Client: Which surface of the target does this minibinder cover?

Consultant: It covers a glycine-rich loop, the adjoining strand and nearby helices of an N-acetyltransferase domain-containing protein from Peptoniphilus. All structures and outcomes here are inferred from computer predictions, not measured.

Client: The target is: MRGFFIGYKDTKQKRKEKLMNIQNDGKQFYVGDASDPKAFLAYEYVDEHTVRAYHTVTKKEMQGQGMAWKLYAAFMDFVKKENLKVRPDCSYVKKKMEASEEDRPYLAE

The starting binder, our first running best, is: SEKLYKKILKLVKNNREYIYEELEEIGYPDPKKFDEKKFANYLYKEMKKEGISGEEDSEESWQKYNMAYDDAMQKYFEKLAKKLLKELKLNQ

In silico complex, binder last:
């Protein structure tokens, strides 16, 4: 049962648990079939320590469920765990990272 | 535009189950009393700042609409969660 006393941090953790359906095949974070995802965020390494995030798409069937945000969150969790830097070649990812005090340090120069 | 607001309000109403789940996660005491019009109005204002018109008829413009909606919703729930936590501390 959910507790009122741990709301914001618990909510962030619960959203990460709901991200269990998001997978990473080495070139994208995605939901559904890797060959035709219902939603995805595409990335690639530009060097050993840097990834570029270059495209994100959500199909209309997934609308209204925070998929763009959830894919971003999963991507950033990966970046932080791997201690990577990000070149945000997708305007959405760039905007999200620049607006976040926590995520901003991971921007590549 | 009134078309954008009506489109947003319809999406909010069609996603009540998801919204109620998020409200339960942040400890909102009675999700059925959640002010959907206030929420939809917040989404409308945020999405207008991003240049969303409600006239999205291409894949690219629809993606921008969806991203703006998802971001605005996340901002609203984060603010609401912080307000609820502050209120709990004041009532202890």
């Amino acid at each position: 049962m959910r507790g009122f006393f741990i709301g914001y941090k618990d909510t962030k953790q619960k959203r990460k648990e709901k991200l269990m359906n998001i997978q990473n095949d080495g070139k994208q974070f995605y939901v559904g079939d890797a060959s035709d995802p219902k939603a995805f965020l595409a990335y690639e390494y530009v060097d050993e320590h840097t990834v570029r995030a270059y495209h994100t798409v959500t199909k209309k069937e997934m609308q209204g469920q925070g998929m763009a945000w959830k894919l971003y969150a999963a991507f950033m969790d990966f970046v932080k765990k791997e201690n990577l830097k990000v070149r945000p070649d997708c305007s959405y990812v760039k905007k999200k990272m620049e607006a976040s005090e926590e995520d901003r340090p991971y921007l590549a120069e | 535009s009134e078309k954008l607001y009506k489109k947003i309000l319809k999406l909010v109403k069609n996603n009540r189950e998801y919204i109620y789940e998020e409200l339960e996660e942040i400890g909102y005491p009675d999700p059925k009393k959640f002010d959907e019009k206030k929420f939809a109005n917040y989404l409308y204002k945020e999405m207008k700042k991003e240049g969303i018109s409600g006239e999205e008829d291409s894949e690219e413009s629809w993606q921008k609409y969806n991203m703006a909606y998802d971001d605005a919703m996340q901002k609203y729930f984060e603010k609401l969660a912080k307000k609820l936590l502050k209120e709990l501390k004041l009532n202890q």

How does F77→E with Q92→Y compare with it in affinity? Binder F77 has no stable contact, and binder Q92 grazes target F5.

Consultant: Predicted affinity matches closely, so neither is kept. Neither new side chain engages the target, which may explain why.

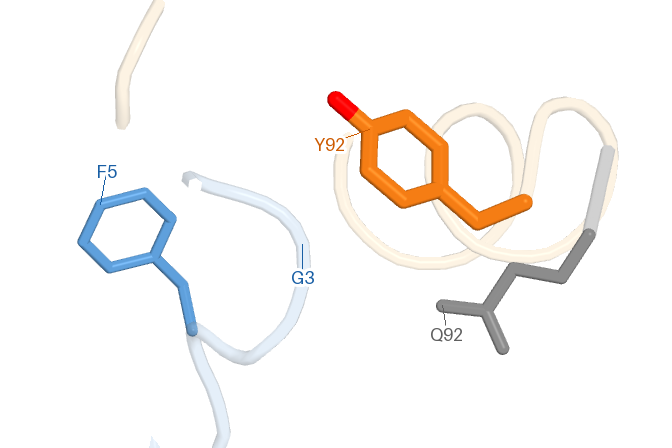
Binder Q92→Y near target G3 and F5, with the old side chain gray, the new one orange and target residues blue. In every panel, a dashed line is a polar contact in that particular model; the discussion ignores those that don't recur across predictions.

Client: Would Y18→R with E78→S be a step backward? In helix 1, binder Y18 hydrogen-bonds to the target's Q65 backbone and rests against its Q65 and K70. Binder E78 has no partner.

Consultant: Yes, modelled binding worsens. The pose shifts, and arginine still touches target Q65 but loses the hydrogen bond. Its positive charge near target K70 probably hurts too.

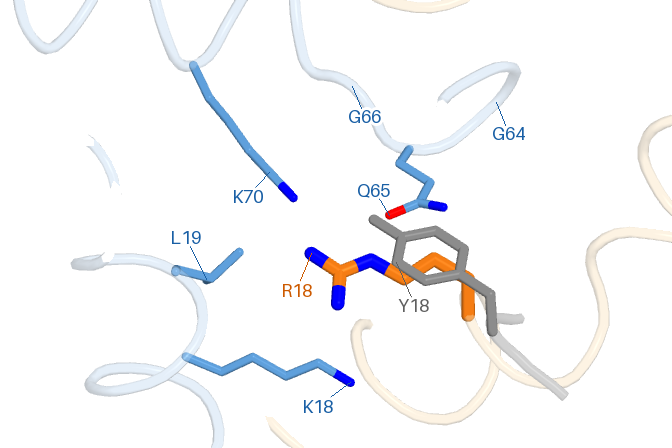
Binder Y18→R with target Q65, G66 and K70.

Client: If E22→Y and E78→D were made, would binding suffer? Of the two, only binder E22 has a contact, a salt bridge to target R15.

Consultant: Yes, predicted binding suffers badly. Tyrosine lies against target W69, and the binder shifts, gaining a hydrogen bond to target Q63 but losing those to target Q65 and Y92. Removing the charge pair plausibly contributes.

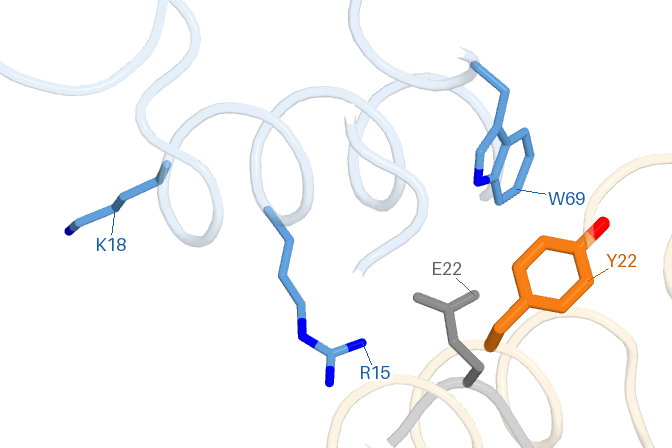
Binder E22→Y with target R15, K18 and W69.

Client: How does combining E22→K, Q63→K, N66→D and Y69→F compare? Besides that salt bridge, this involves helix 3, where binder Q63 touches target V57 and bonds to the T58 backbone, binder N66 meets target T58, and binder Y69 meets target G64.

Consultant: It falls far short in the predictions, with no reliable placement. Lysine facing target R15 could be repelled, but the four substitutions cannot be separated.

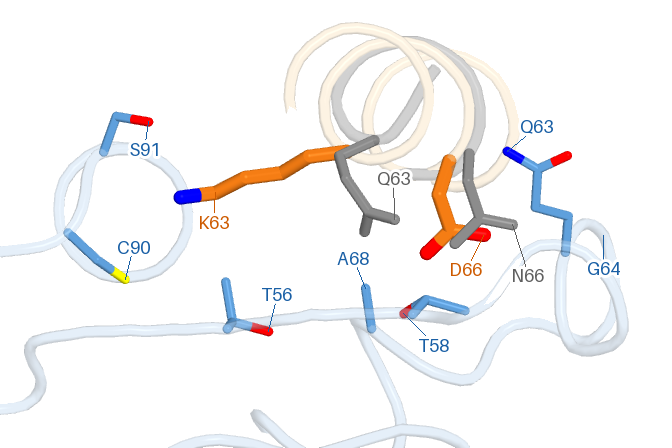
Binder N66→D and Q63→K with target T56, T58 and Q63.

Client: Would E21→V with Q74→D set us back? Binder E21 pairs with target K18, while binder Q74 touches target W69 and hydrogen-bonds to target K96.

Consultant: Yes, computed binding worsens sharply, and no convincing pose emerges. Losing a salt bridge or putting a charge beside tryptophan could be responsible.

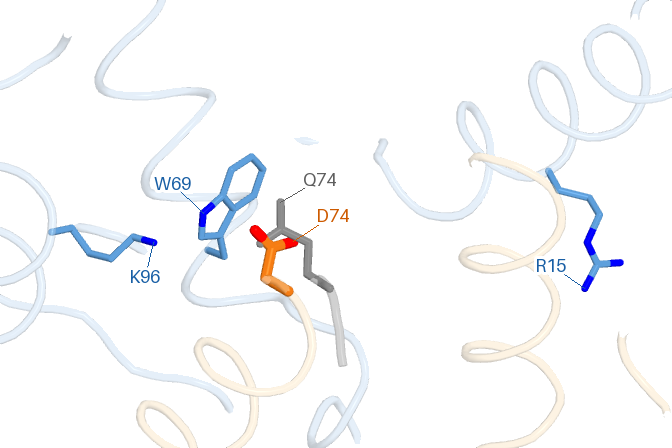
Binder Q74→D with target R15, W69 and K96.

Client: Would binding suffer with Y18→D and D70→N? Binder Y18 holds target Q65, and binder D70 hydrogen-bonds to the backbone of target G66, M67 and A68.

Consultant: Yes, it is predicted to suffer greatly, leaving the placement uncertain. Aspartate suits the exposed backbone NH groups where a target helix begins, and neutral asparagine may serve less well. Losing the tyrosine could matter as much.

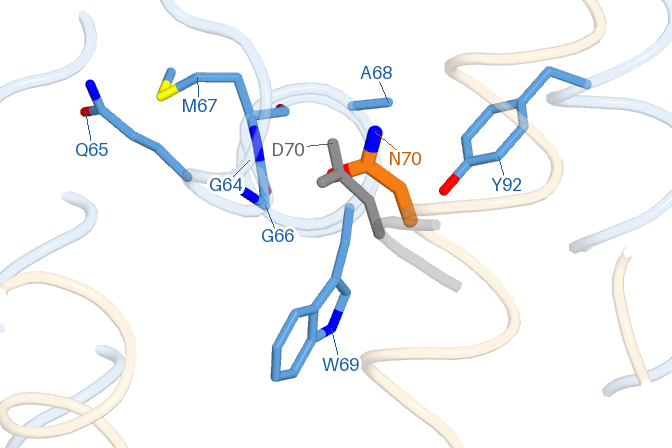
Binder D70→N with target G66, M67 and A68.

Client: How does M67→H with A81→G compare with the running best, still our starting design? Binder M67 lies against target T56 and Y92, while binder A81 makes no lasting contact.

Consultant: It outperforms the start in the predictions, and both are carried forward. In a shifted pose, histidine keeps those contacts and hydrogen-bonds to the target's T56 backbone. Methionine's side chain cannot donate that bond, so it is a likely contributor.

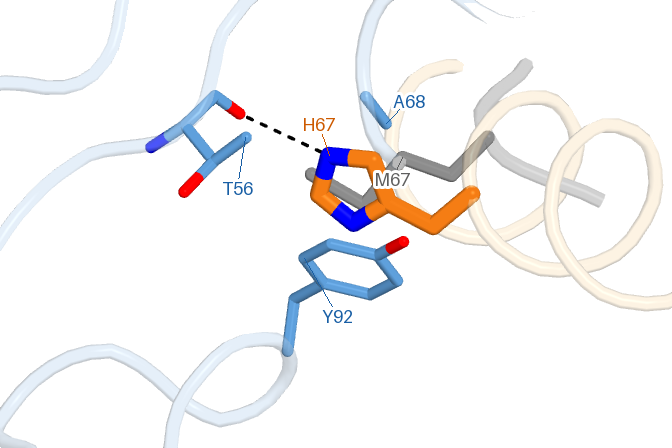
Binder M67→H with target T56, A68 and Y92.

Client: Would E25→V with W62→F be a step backward? Binder E25 has no regular partner, and binder W62 sits against target K59, K60 and Q63.

Consultant: No, a predicted step forward, and both are kept. The smaller ring retains target K60 and Q63. Binder N15 and N66 gain bonds to the backbone of target Q63 and T58 respectively, though some other contacts go. Less bulk may let the binder settle better.

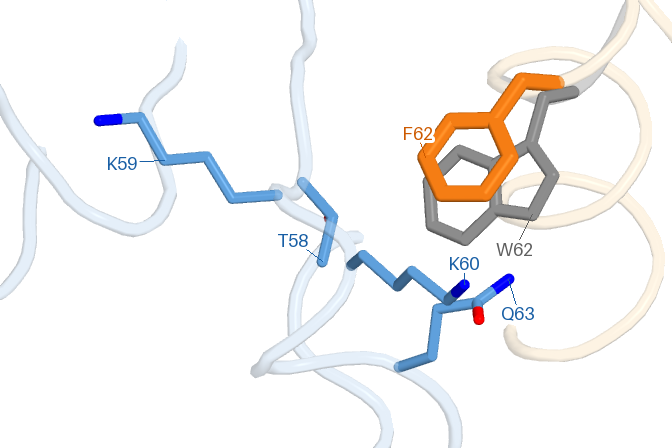
Binder W62→F with target K59, K60 and Q63.

Client: If K37→E and K82→E were made, would binding suffer? Neither lysine, in binder helices 2 and 3, engages the target.

Consultant: No, it is expected to hold steady, and the running best stays. The glutamates find no partners either, although binder F62 picks up target K59.

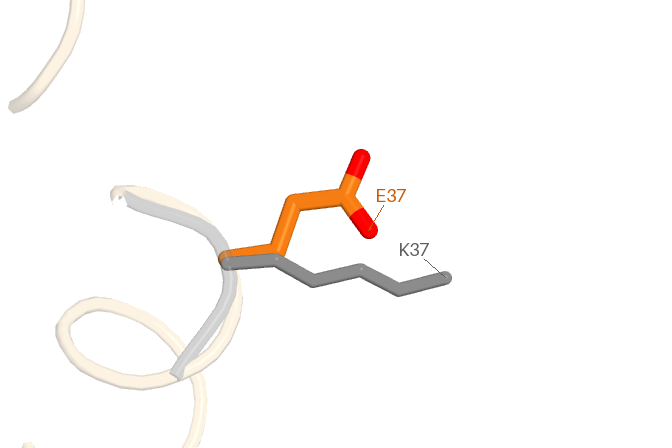
Binder K37→E, with the old binder overlaid on the new pose and no target residue nearby.

Client: How does the set E17→Y, E59→D, Y69→W and F77→W compare? Binder E17 is unengaged, binder E59 and F77 skim target V57 and W69 respectively, and binder Y69 covers target G64.

Consultant: Its predicted affinity falls far short. The pose moves, and only the tryptophan at binder position 69 keeps a contact, still with target G64. Added bulk may be at fault, but the contacts do not explain so large a loss.

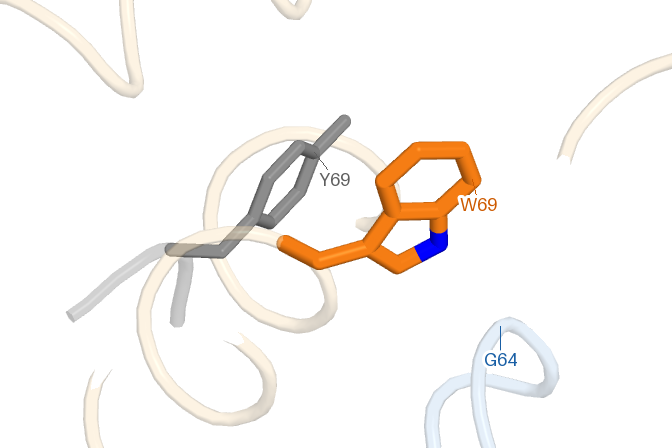
Binder Y69→W with target G64.

Client: Would Q74→N with K82→E lose ground? Binder Q74 still touches target W69 and bonds to target K96, while binder K82 has no partner.

Consultant: No, the prediction is more like standing still, so neither is adopted. Asparagine hydrogen-bonds to target R15 and W69 instead of K96, apparently an even trade.

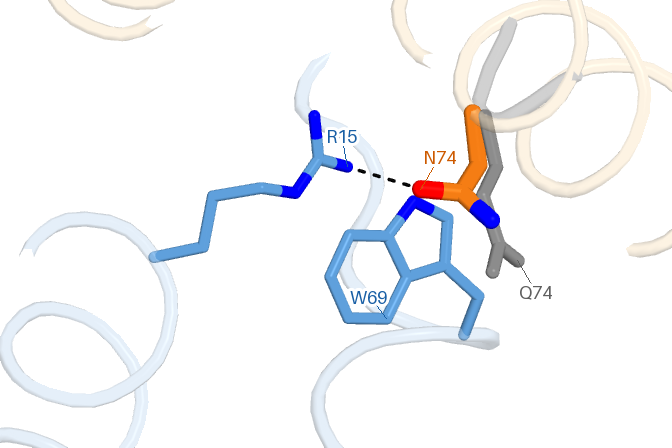
Binder Q74→N with target R15 and W69, the old binder overlaid on the new pose.

Client: Would binding suffer under E21→L, E22→I, E50→R and F77→Y? Binder E21 is currently unpaired, and binder E22 touches target W69 and pairs with target K70. Binder E50 pairs with target K95, and binder F77 brushes target W69.

Consultant: Yes, modelled binding suffers severely, with no dependable pose. Stripping acids from a face that meets lysines and arginine probably spoils the charge match.

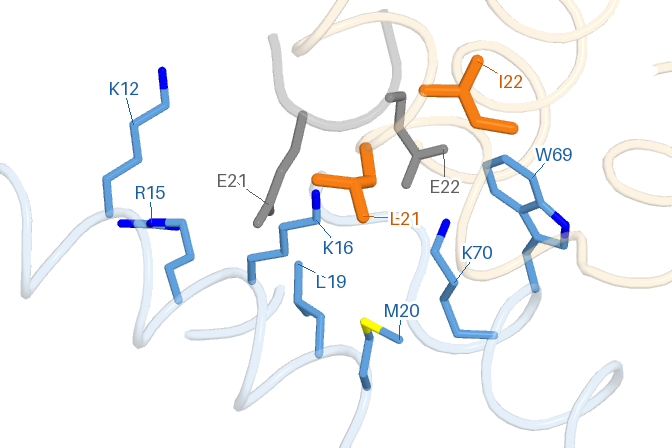
Binder E22→I and E21→L, overlaid on the earlier pose, with target R15, W69 and K70.

Client: How does Y44→V with K79→E compare? Neither binder residue has a lasting target contact.

Consultant: It falls far below the running best in predicted affinity and cannot be placed reliably. Interface contacts offer no explanation, but binder Y44, in helix 2, may support the fold.

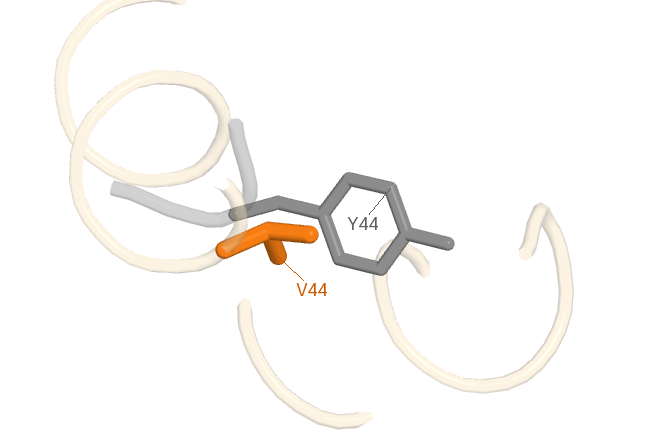
Binder Y44→V, overlaid on the earlier pose, with no target residue nearby.

Client: Would E17→K, Y65→F, M73→Q and Q74→H be a step backward? Binder E17 is free, binder Y65 grazes target Q63, binder M73 rests on target Q65, and binder Q74 meets target W69 and K96.

Consultant: No, a computed step forward, and all four are carried on. Binder Q73 bonds to the target's G64 backbone, binder H74 both touches and bonds to target W69, and binder D71 regains target Y92. Binder K17 and F65 add no contacts, so the new hydrogen bonds seem the likelier cause, though none is tested alone.

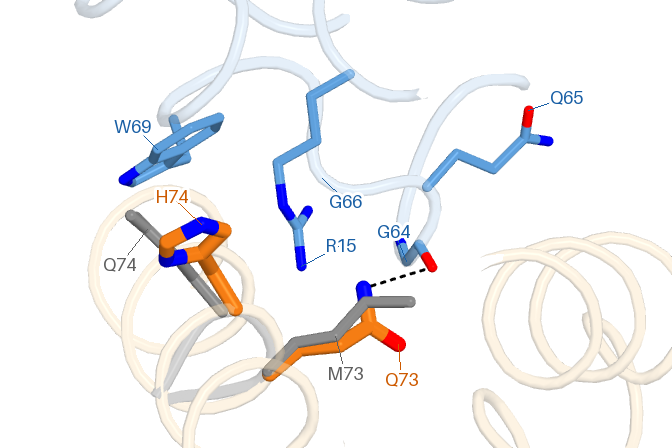
Binder Q74→H and M73→Q with target G64, Q65 and W69, the old binder overlaid on the new pose.

Client: If E21→S and L88→K were made, would binding suffer? Binder E21 now pairs with target K18, and binder L88 leans on target F4.

Consultant: No, it holds steady in the predictions, and the running best is unchanged. Both contacts vanish, suggesting that they contribute little.

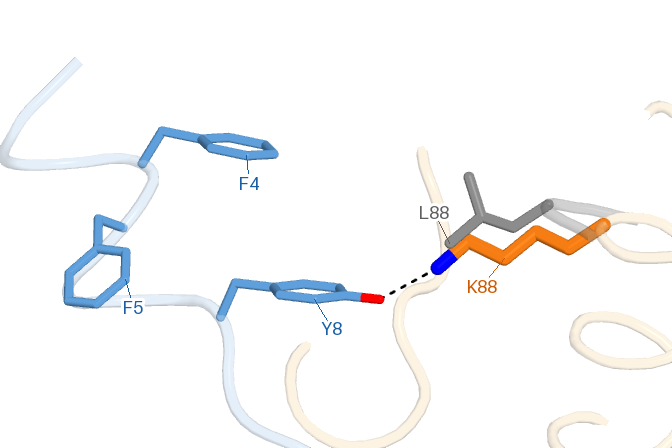
Binder L88→K with target F4, F5 and Y8.

Client: How does H67→L with L85→V compare? Binder H67 bonds to the target's T56 backbone and touches its T56 and Y92, while binder L85 has no stable contact.

Consultant: It falls short in predicted affinity. Leucine keeps the packing but loses the bond, and valine merely brushes target F4. As with methionine earlier, packing alone seems to serve position 67 less well.

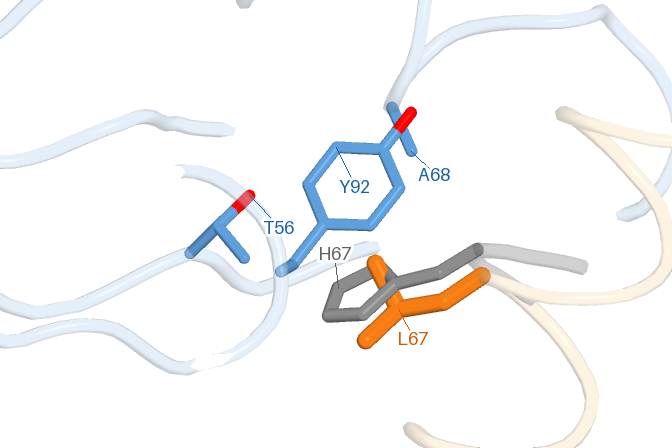
Binder H67→L with target T56, A68 and Y92.

Client: Would N15→K with E24→D set us back? Binder N15 bonds to target Q65 and the target's Q63 backbone, and touches its G64. Binder E24 just reaches target K14.

Consultant: No, modelled binding stays about level, so neither is kept. Lysine bonds to the target's E61 backbone and aspartate pairs with target K14, perhaps offsetting the lost bonds.

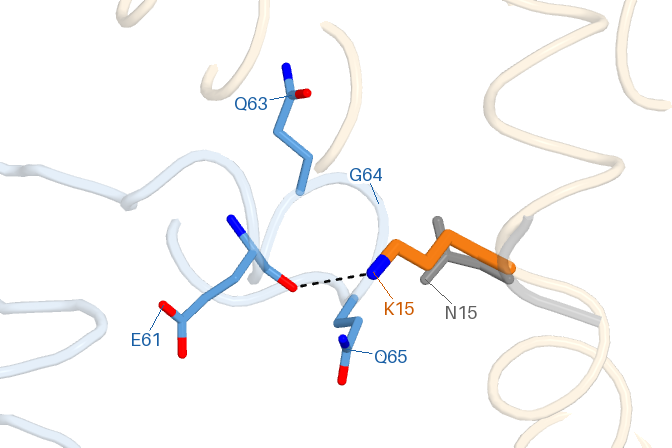
Binder N15→K with target E61, Q63, G64 and Q65.

Client: Which design is best overall?

Consultant: The one carrying E17→K, E25→V, W62→F, Y65→F, M67→H, M73→Q, Q74→H and A81→G, which is predicted to bind far better than the start: SEKLYKKILKLVKNNRKYIYEELEVIGYPDPKKFDEKKFANYLYKEMKKEGISGEEDSEESFQKFNHAYDDAQHKYFEKLGKKLLKELKLNQ

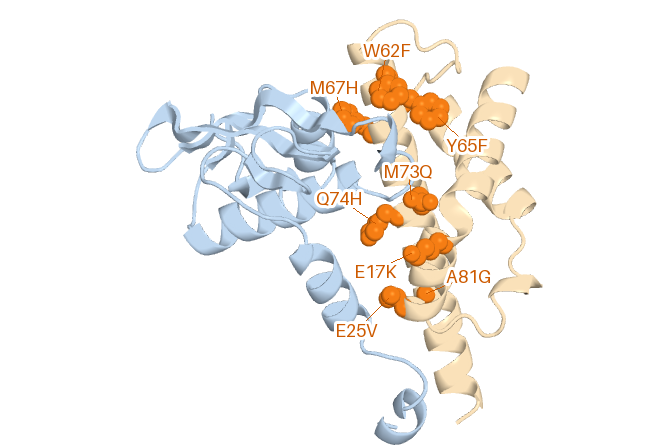
The final complex, with the target pale blue, the binder pale orange and side chains that differ from the start as orange spheres.

Client: What does this target want from a binder?

Consultant: The predictions favor side chains that hydrogen-bond to its exposed backbone. Binder Q63, N66 and H67 meet the strand, binder N15, Y18 and Q73 hold the loop, and binder D70 caps the following helix. They also favor moderately sized rings, with binder F62 against target K60, binder Y69 over target G64 and binder H74 beside target W69. Acids at binder positions 22 and 50 complement target R15, K18 and K95, whereas binder E21 and L88 look dispensable.

The predictions argue against removing the acid at binder position 22 or 70, or placing a charge at 18, leucine at 67, tryptophan at 69 or valine at 44. Each of these came with other substitutions, so the individual warnings remain inferences.